Engineer: The target is a beta-lactamase from Campylobacterota: MKKFLLILPLLLFGADKPCTKCNLNKSQMKCEYYLIQKGDTSKAKECVFYADYLDQTKVYGKASWYYLLALKPKKAIEAAKKAIQMGENFAYEYLGDAYLILGDEEAAKKSYQLFKQKVGNTRFFIMHNFKVLSRIYNNFDAKKAEKMLQ

The starting minibinder is: MLYKPFDIIEISPEEFKEKFADVLKNAEYSPYEEIDPDENGSLTFIWGRDKDGNKYEFMVWLRKDGSLKVVYRKL

Structure prediction before any mutation:
């Protein structure tokens, strides 16, 4: 009974092709909706499946960001370090973010300065990330992070 | 360029049906249903394209009272 009720709304909208490989898209959209748009930390686990997929497929920089959204800053550090070893210098921001969340201000400042040195003028793009993190981490100080990047 | 503005938008079920009718004609859906703790019901996903080739992703909750909640983004 309940399974048939769950199918009916889809048929009414004409969506008739079942997705067989959509678990990644589900995790990504749930993660972005709940964590980025809503700031709802009770849903952080929705980010884990996508983050783990990115890490397993060696998309380490993106994995690091989704581990931050998953409230897993230690995993974000490990993925960021792997990304940096592969030449993904934007991951220096995620490394700094995670260190700041964990209270290691010296490592955070060093990471942000390396980001500035190797990536250059990306201030507009990074400010969105700082806004997102300040909503989901009580101990992420976006103003301090911004000053460390200067 | 990896930075992007947040673009997940809530839309009424009535506007969803009207605005996205063409997108829904050949859309894929997720038959996997989980009770979403926030909505006290089930959640499904829909993916489709409009006539210009723009891709869309929808989250659709079916609440126990039969009402819908819809959010979406353009991919």

Analyst: All structures and binding effects here are computed predictions, not experimental measurements.

Engineer: Take binder substitutions D to T at position 38, a loop site without steady contact, and V to Y at position 71, a strand site against target Y33. Is this variant going to bind worse?

Analyst: Yes, far worse in the prediction, with no reliable binding pose. Tyrosine may be too bulky beside target Y33.

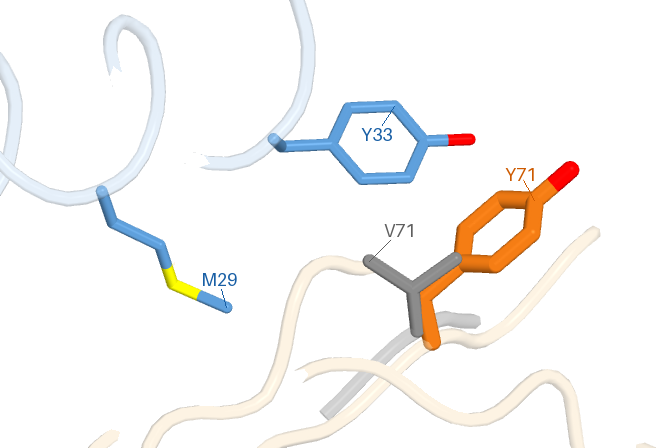
V to Y at position 71, overlaid on the earlier pose near target M29 and Y33 (old side chain gray, new orange, target blue). Throughout, dashed lines are the polar contacts of just the one model drawn; the description keeps to bonds found in a majority of the models.

Engineer: Is I to V at position 8, with E to D at 34, a gain or a loss? Binder E34 has no steady partner, while I8, on the first strand, touches target E32, Y33 and Q37.

Analyst: Seemingly a large loss, with no convincing complex predicted. Valine may leave the packing one carbon short.

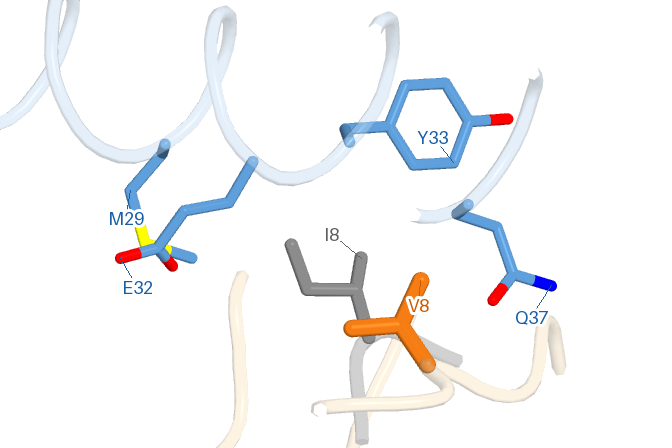
I to V at position 8, beside target E32, Y33 and Q37.

Engineer: Is F to H at position 6, a loop site against target E32, likely to hurt alongside I to G at 8?

Analyst: Yes, it likely hurts badly, leaving the pose uncertain. Both substitutions reduce hydrophobic surface, and glycine may also loosen the strand.

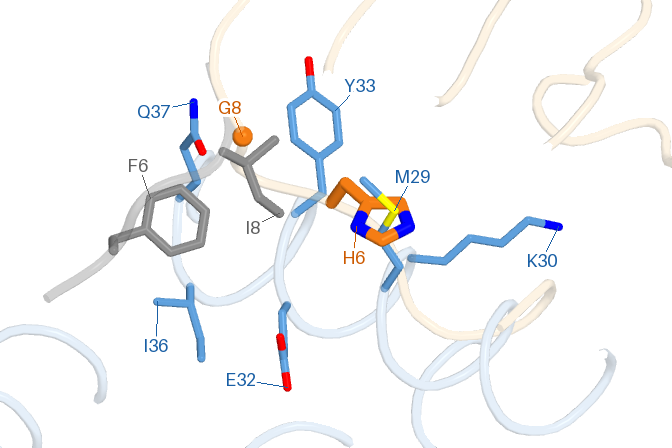
F to H at position 6 and I to G at 8, overlaid near target E32, Y33 and Q37.

Engineer: Will K to E at position 17, with S to E at 30, bind worse? The helical lysine touches target F13; the loop serine grazes target C22 and K26.

Analyst: No, it is predicted to bind better, and becomes the template for further substitutions. The pose shifts: binder E17 hydrogen-bonds to the backbone of target L5, L6 and I7, and binder E30 forms a salt bridge with target K26. Carboxylates suit both backbone amides and lysine, so either could help.

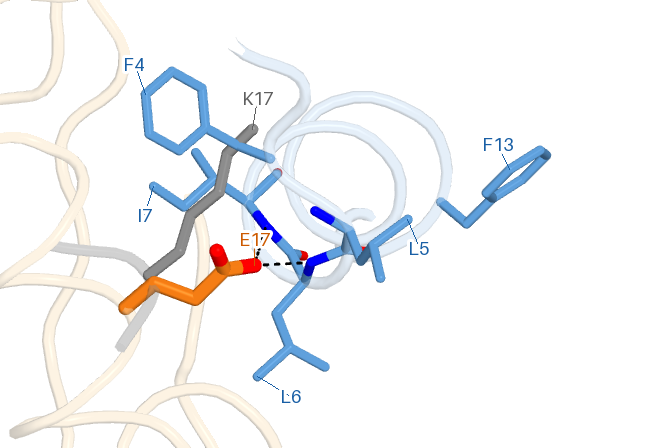
K to E at position 17, with target F4 through I7 and F13.

Engineer: Is shortening those glutamates, E to A at position 17 and E to D at 30, a gain or a loss?

Analyst: A predicted loss. Binder D30 keeps the salt bridge, but A17 touches only target I7. Losing the hydrogen bonds plausibly costs this pose.

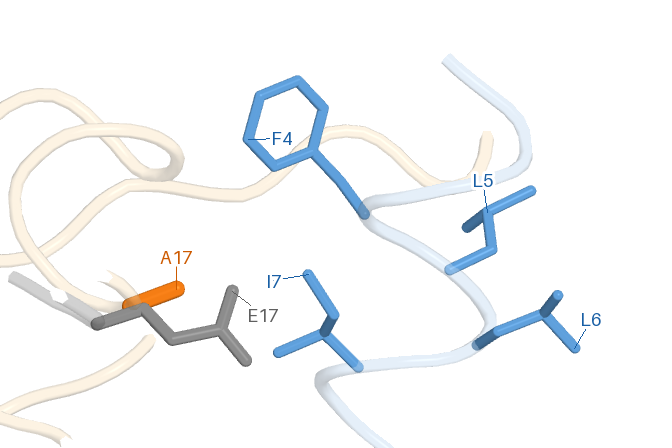
E to A at position 17, beside target F4 through I7.

Engineer: Would L to S at position 2, with D to K at 7, hurt? The leucine rests on target F125; the aspartate grazes target Q37.

Analyst: No, predicted binding stays about the same. Serine only brushes target F125, and lysine still grazes target Q37, suggesting the leucine's packing is dispensable here.

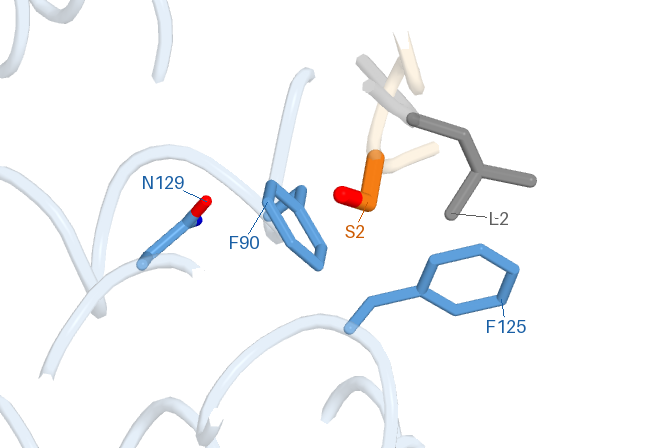
L to S at position 2, near target F90, F125 and N129.

Engineer: Will E to M at position 17, with M to V at 59, bind worse? Binder E17 holds the target backbone, and strand residue M59 lies against target M29, K30 and Y33.

Analyst: Yes, far worse, with no dependable pose predicted. Methionine cannot replicate the carboxylate's hydrogen bonds, and valine may fit the target helix poorly.

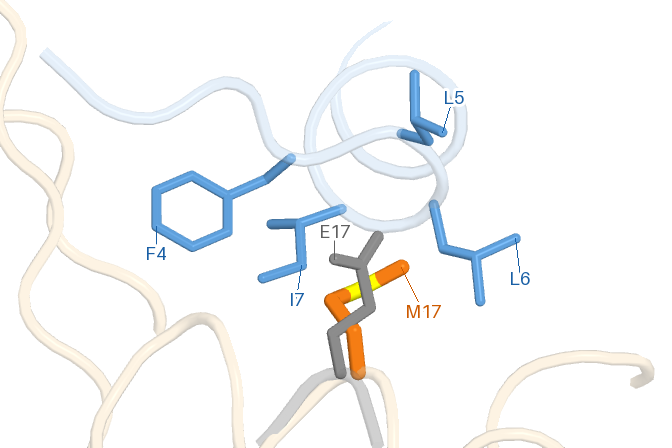
E to M at position 17, overlaid near target F4 through I7.

Engineer: Is E to N at position 17 a gain or a loss alongside W to L at 61, which skims target Y33 and Y34?

Analyst: Seemingly a large loss; the predicted placement is unreliable. Asparagine may not reach the target backbone, or the binder's sheet may need tryptophan.

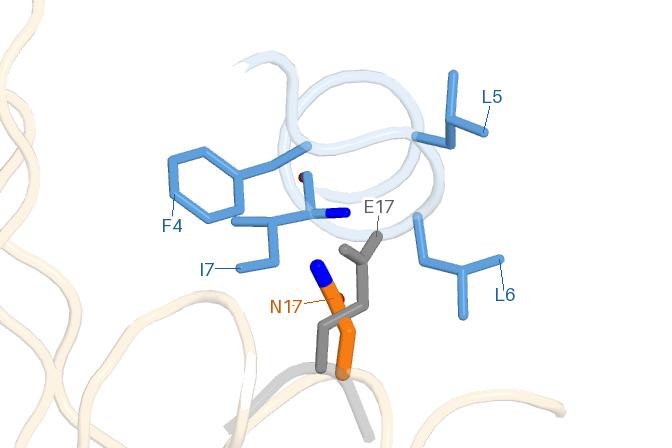
E to N at position 17, overlaid near target F4 through I7.

Engineer: Is P to L at position 13, with E to K at 17, likely to hurt? Both helix residues touch target F4.

Analyst: No, it is predicted to help greatly, and this becomes the template. In a shifted pose, leucine meets target L11 and L12, lysine meets target L12, and binder Y3 hydrogen-bonds to target Q37. Leucine plausibly suits this greasy stretch, though neither substitution is tested alone.

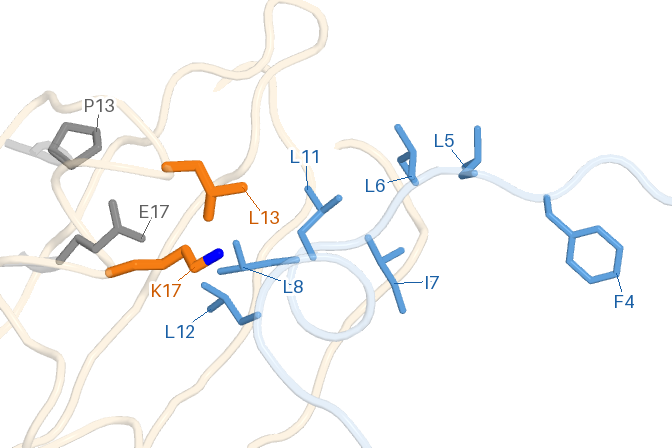
P to L at position 13 and E to K at 17, with target F4, L11 and L12.

Engineer: Is M to Q at position 1, with S to K at 42, a gain or a loss? The terminal methionine touches target K62 and W65; the serine has no steady partner.

Analyst: A wash, by prediction. Glutamine makes only glancing contacts, while lysine hydrogen-bonds to target F4's backbone. The effects may be small or may cancel.

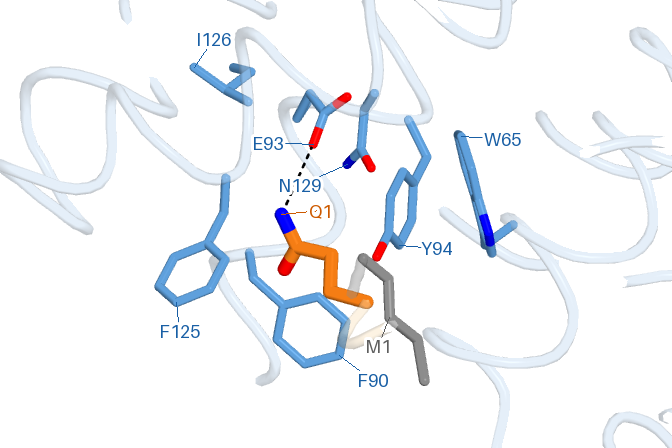
M to Q at position 1, near target W65, Y94 and F125.

Engineer: Will L to P at position 24, against target F13, bind worse alongside M to I at 59, against target M29, K30 and Y33?

Analyst: Yes, far worse, with no credible complex predicted. Proline may break the binder's helix, and branched isoleucine may fit poorly where flexible methionine sits.

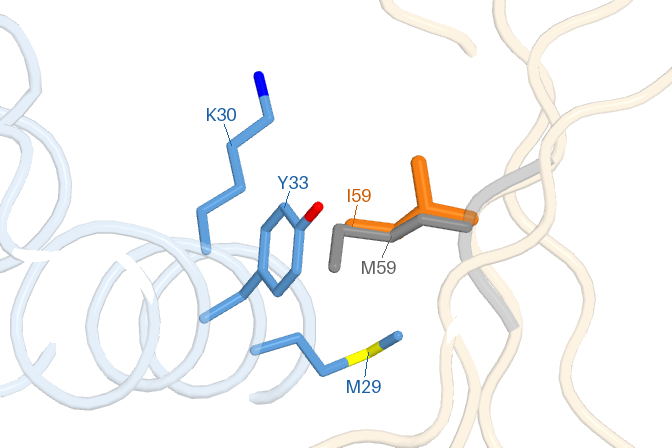
M to I at position 59, overlaid near target M29, K30 and Y33.

Engineer: Would L to I at position 2, with E to D at 34, hurt? Here binder L2 grazes target F125, and binder E34 lacks steady contact.

Analyst: Yes, it is expected to hurt. Isoleucine settles against target F125 and aspartate pairs with target K2, while binder Y32 loses its hydrogen bond to target K26. These contacts don't clearly explain the loss.

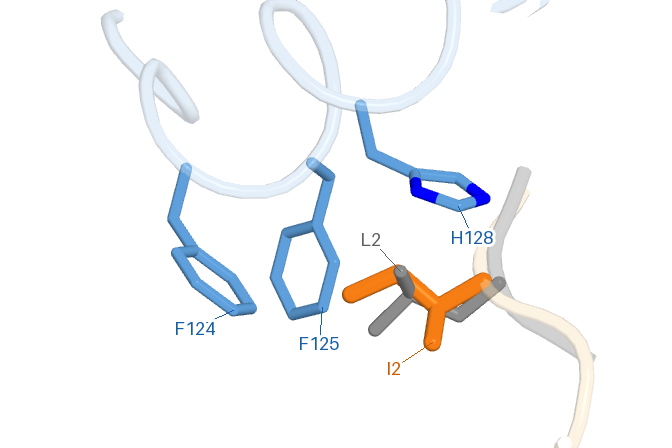
L to I at position 2, near target F124, F125 and H128.

Engineer: Is M to K at position 1, with V to Y at 71, a gain or a loss? The methionine touches target K62 and W65, the valine target Y33.

Analyst: A large predicted loss, without a trustworthy pose. Both variants with tyrosine at 71 fare this way, which suggests crowding, though lysine might also repel target K62.

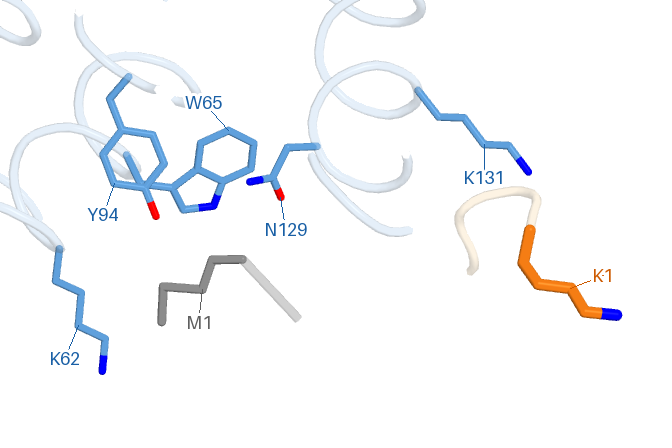
M to K at position 1, overlaid near target K62 and W65.

Engineer: Will M to Q at position 1, with E to S at 30, bind worse? That replaces the methionine on target K62 and W65 and the glutamate bridging to target K26.

Analyst: No, better in the prediction, making this the template. Both new residues make only light contact, while binder Y29 gains a backbone hydrogen bond with target K17. The salt bridge appears dispensable here, but the cause of the gain is unclear.

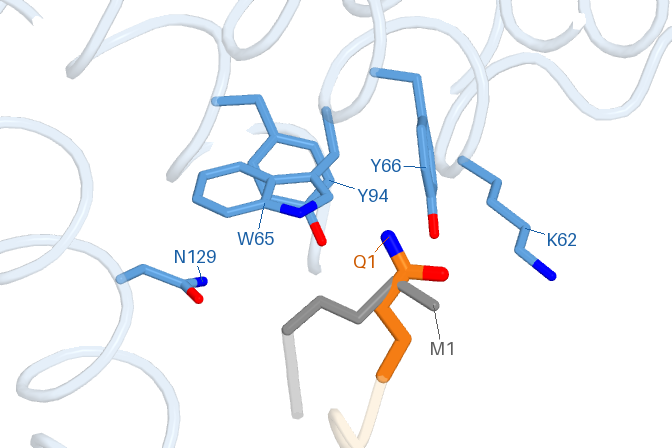
M to Q at position 1, near target K62, W65 and Y94.

Engineer: Would P to F at position 31, with L to F at 62, hurt? The loop proline brushes target L6, P18, C19 and C22, the strand leucine target L8.

Analyst: No, modelled binding is about unchanged. Binder F31 rests on target L6 and binder F62 finds no steady partner, so the added bulk seems to buy little.

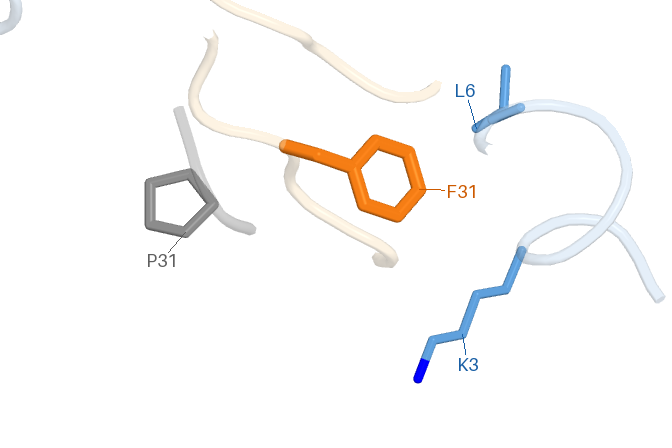
P to F at position 31, overlaid on the new pose near target K3 and L6.

Engineer: Will L to P at position 13, with A to K at 27, bind worse? The leucine touches target L12; the loop alanine grazes target F13 and K17.

Analyst: Yes, far worse by prediction, although lysine forms a salt bridge with target D16. The pose shifts, proline holds no steady contact, and binder Y3 leaves target E32 and Q37. This supports leucine at 13 as an anchor.

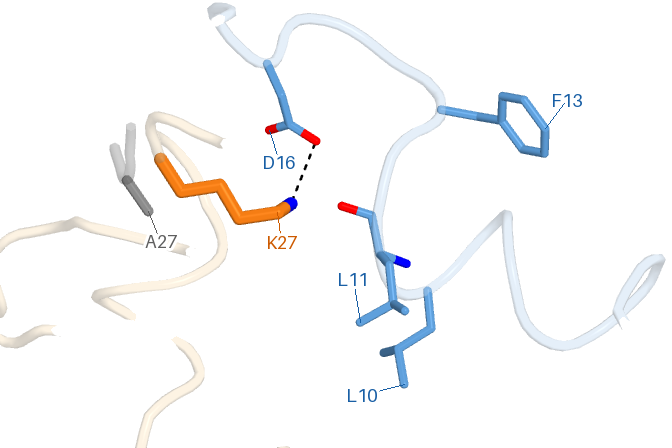
A to K at position 27, near target F13 and D16.

Engineer: Is E to D at position 33, with P to Y at 37, a gain or a loss? Of these loop residues, only the glutamate has a steady partner, target I7.

Analyst: Seemingly neither in the prediction, presumably because aspartate keeps that contact and tyrosine adds none.

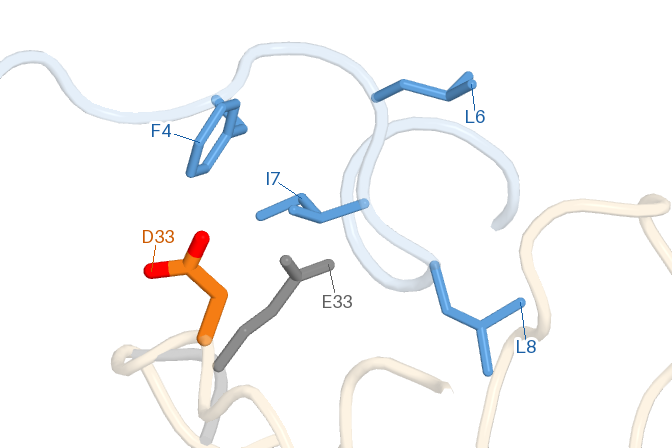
E to D at position 33, near target L6, I7 and L8.

Engineer: Would E to D at both positions 33 and 34 hurt? In this template, binder E33 touches target I7, and binder E34 forms salt bridges with target K26 and K30.

Analyst: No, predicted binding stays about level. Binder D33 grazes target K30 and binder D34 loses both bridges. A new hydrogen bond from binder S30 to target K26 may compensate.

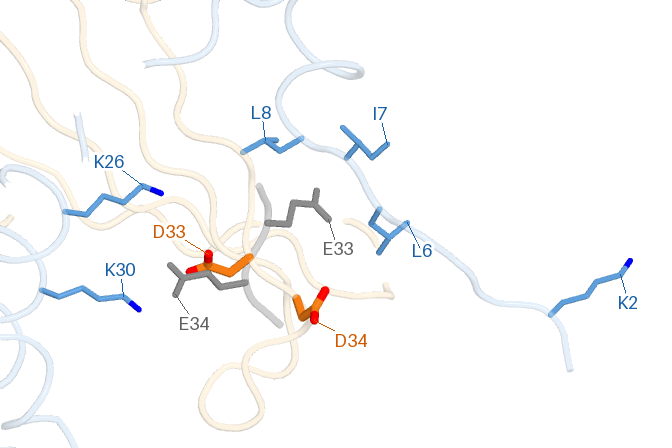
E to D at positions 33 and 34, near target I7, K26 and K30.

Engineer: Will F to D at position 45, with L to I at 62, bind worse? The strand phenylalanine lies across target K26, M29 and K30; the leucine skims target L8.

Analyst: Yes, it is predicted to be worse. Aspartate still touches target M29 and pairs with K30, while isoleucine grazes target L12. The salt bridge probably cannot replace a ring covering methionine and the lysines' hydrocarbon stems.

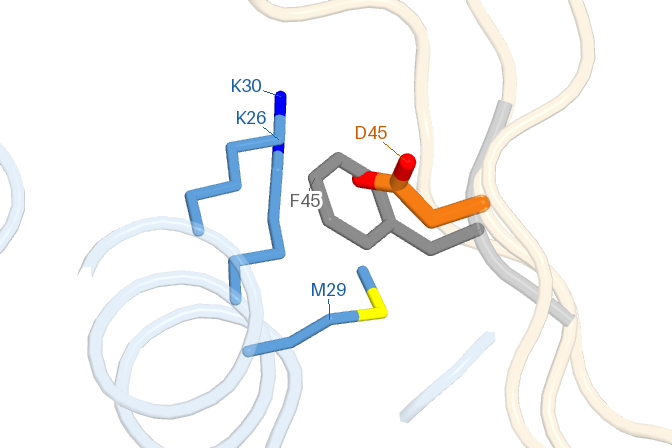
F to D at position 45, beside target K26, M29 and K30.

Engineer: Which design comes out best, and what does this target want?

Analyst: The best is predicted to bind far better than the start, yet retains only M to Q at position 1 and P to L at 13: QLYKPFDIIEISLEEFKEKFADVLKNAEYSPYEEIDPDENGSLTFIWGRDKDGNKYEFMVWLRKDGSLKVVYRKL

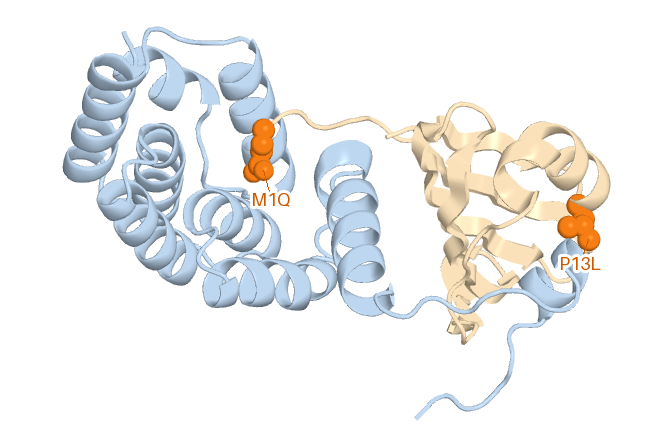
The final complex, with target pale blue, binder pale orange and side chains differing from the start as orange spheres.

Analyst: The predictions favor hydrophobic coverage of two patches. Binder helix residues L13, F16 and L24 meet target L12 and F13. Against the target helix bearing M29 and Y33, they favor aromatics at binder positions 6 and 45, isoleucine at 8, flexible methionine at 59 and compact valine at 71. Binder Y3 and Y29 add hydrogen bonds, W47 packing and R73 a salt bridge, though none of these is varied.

With substitutions paired, individual roles remain inferences. Still, the predictions argue against shrinking binder position 8, branching 59, enlarging 71, making 45 acidic, or placing proline at 13 or 24. They favor preserving snug nonpolar packing over adding salt bridges.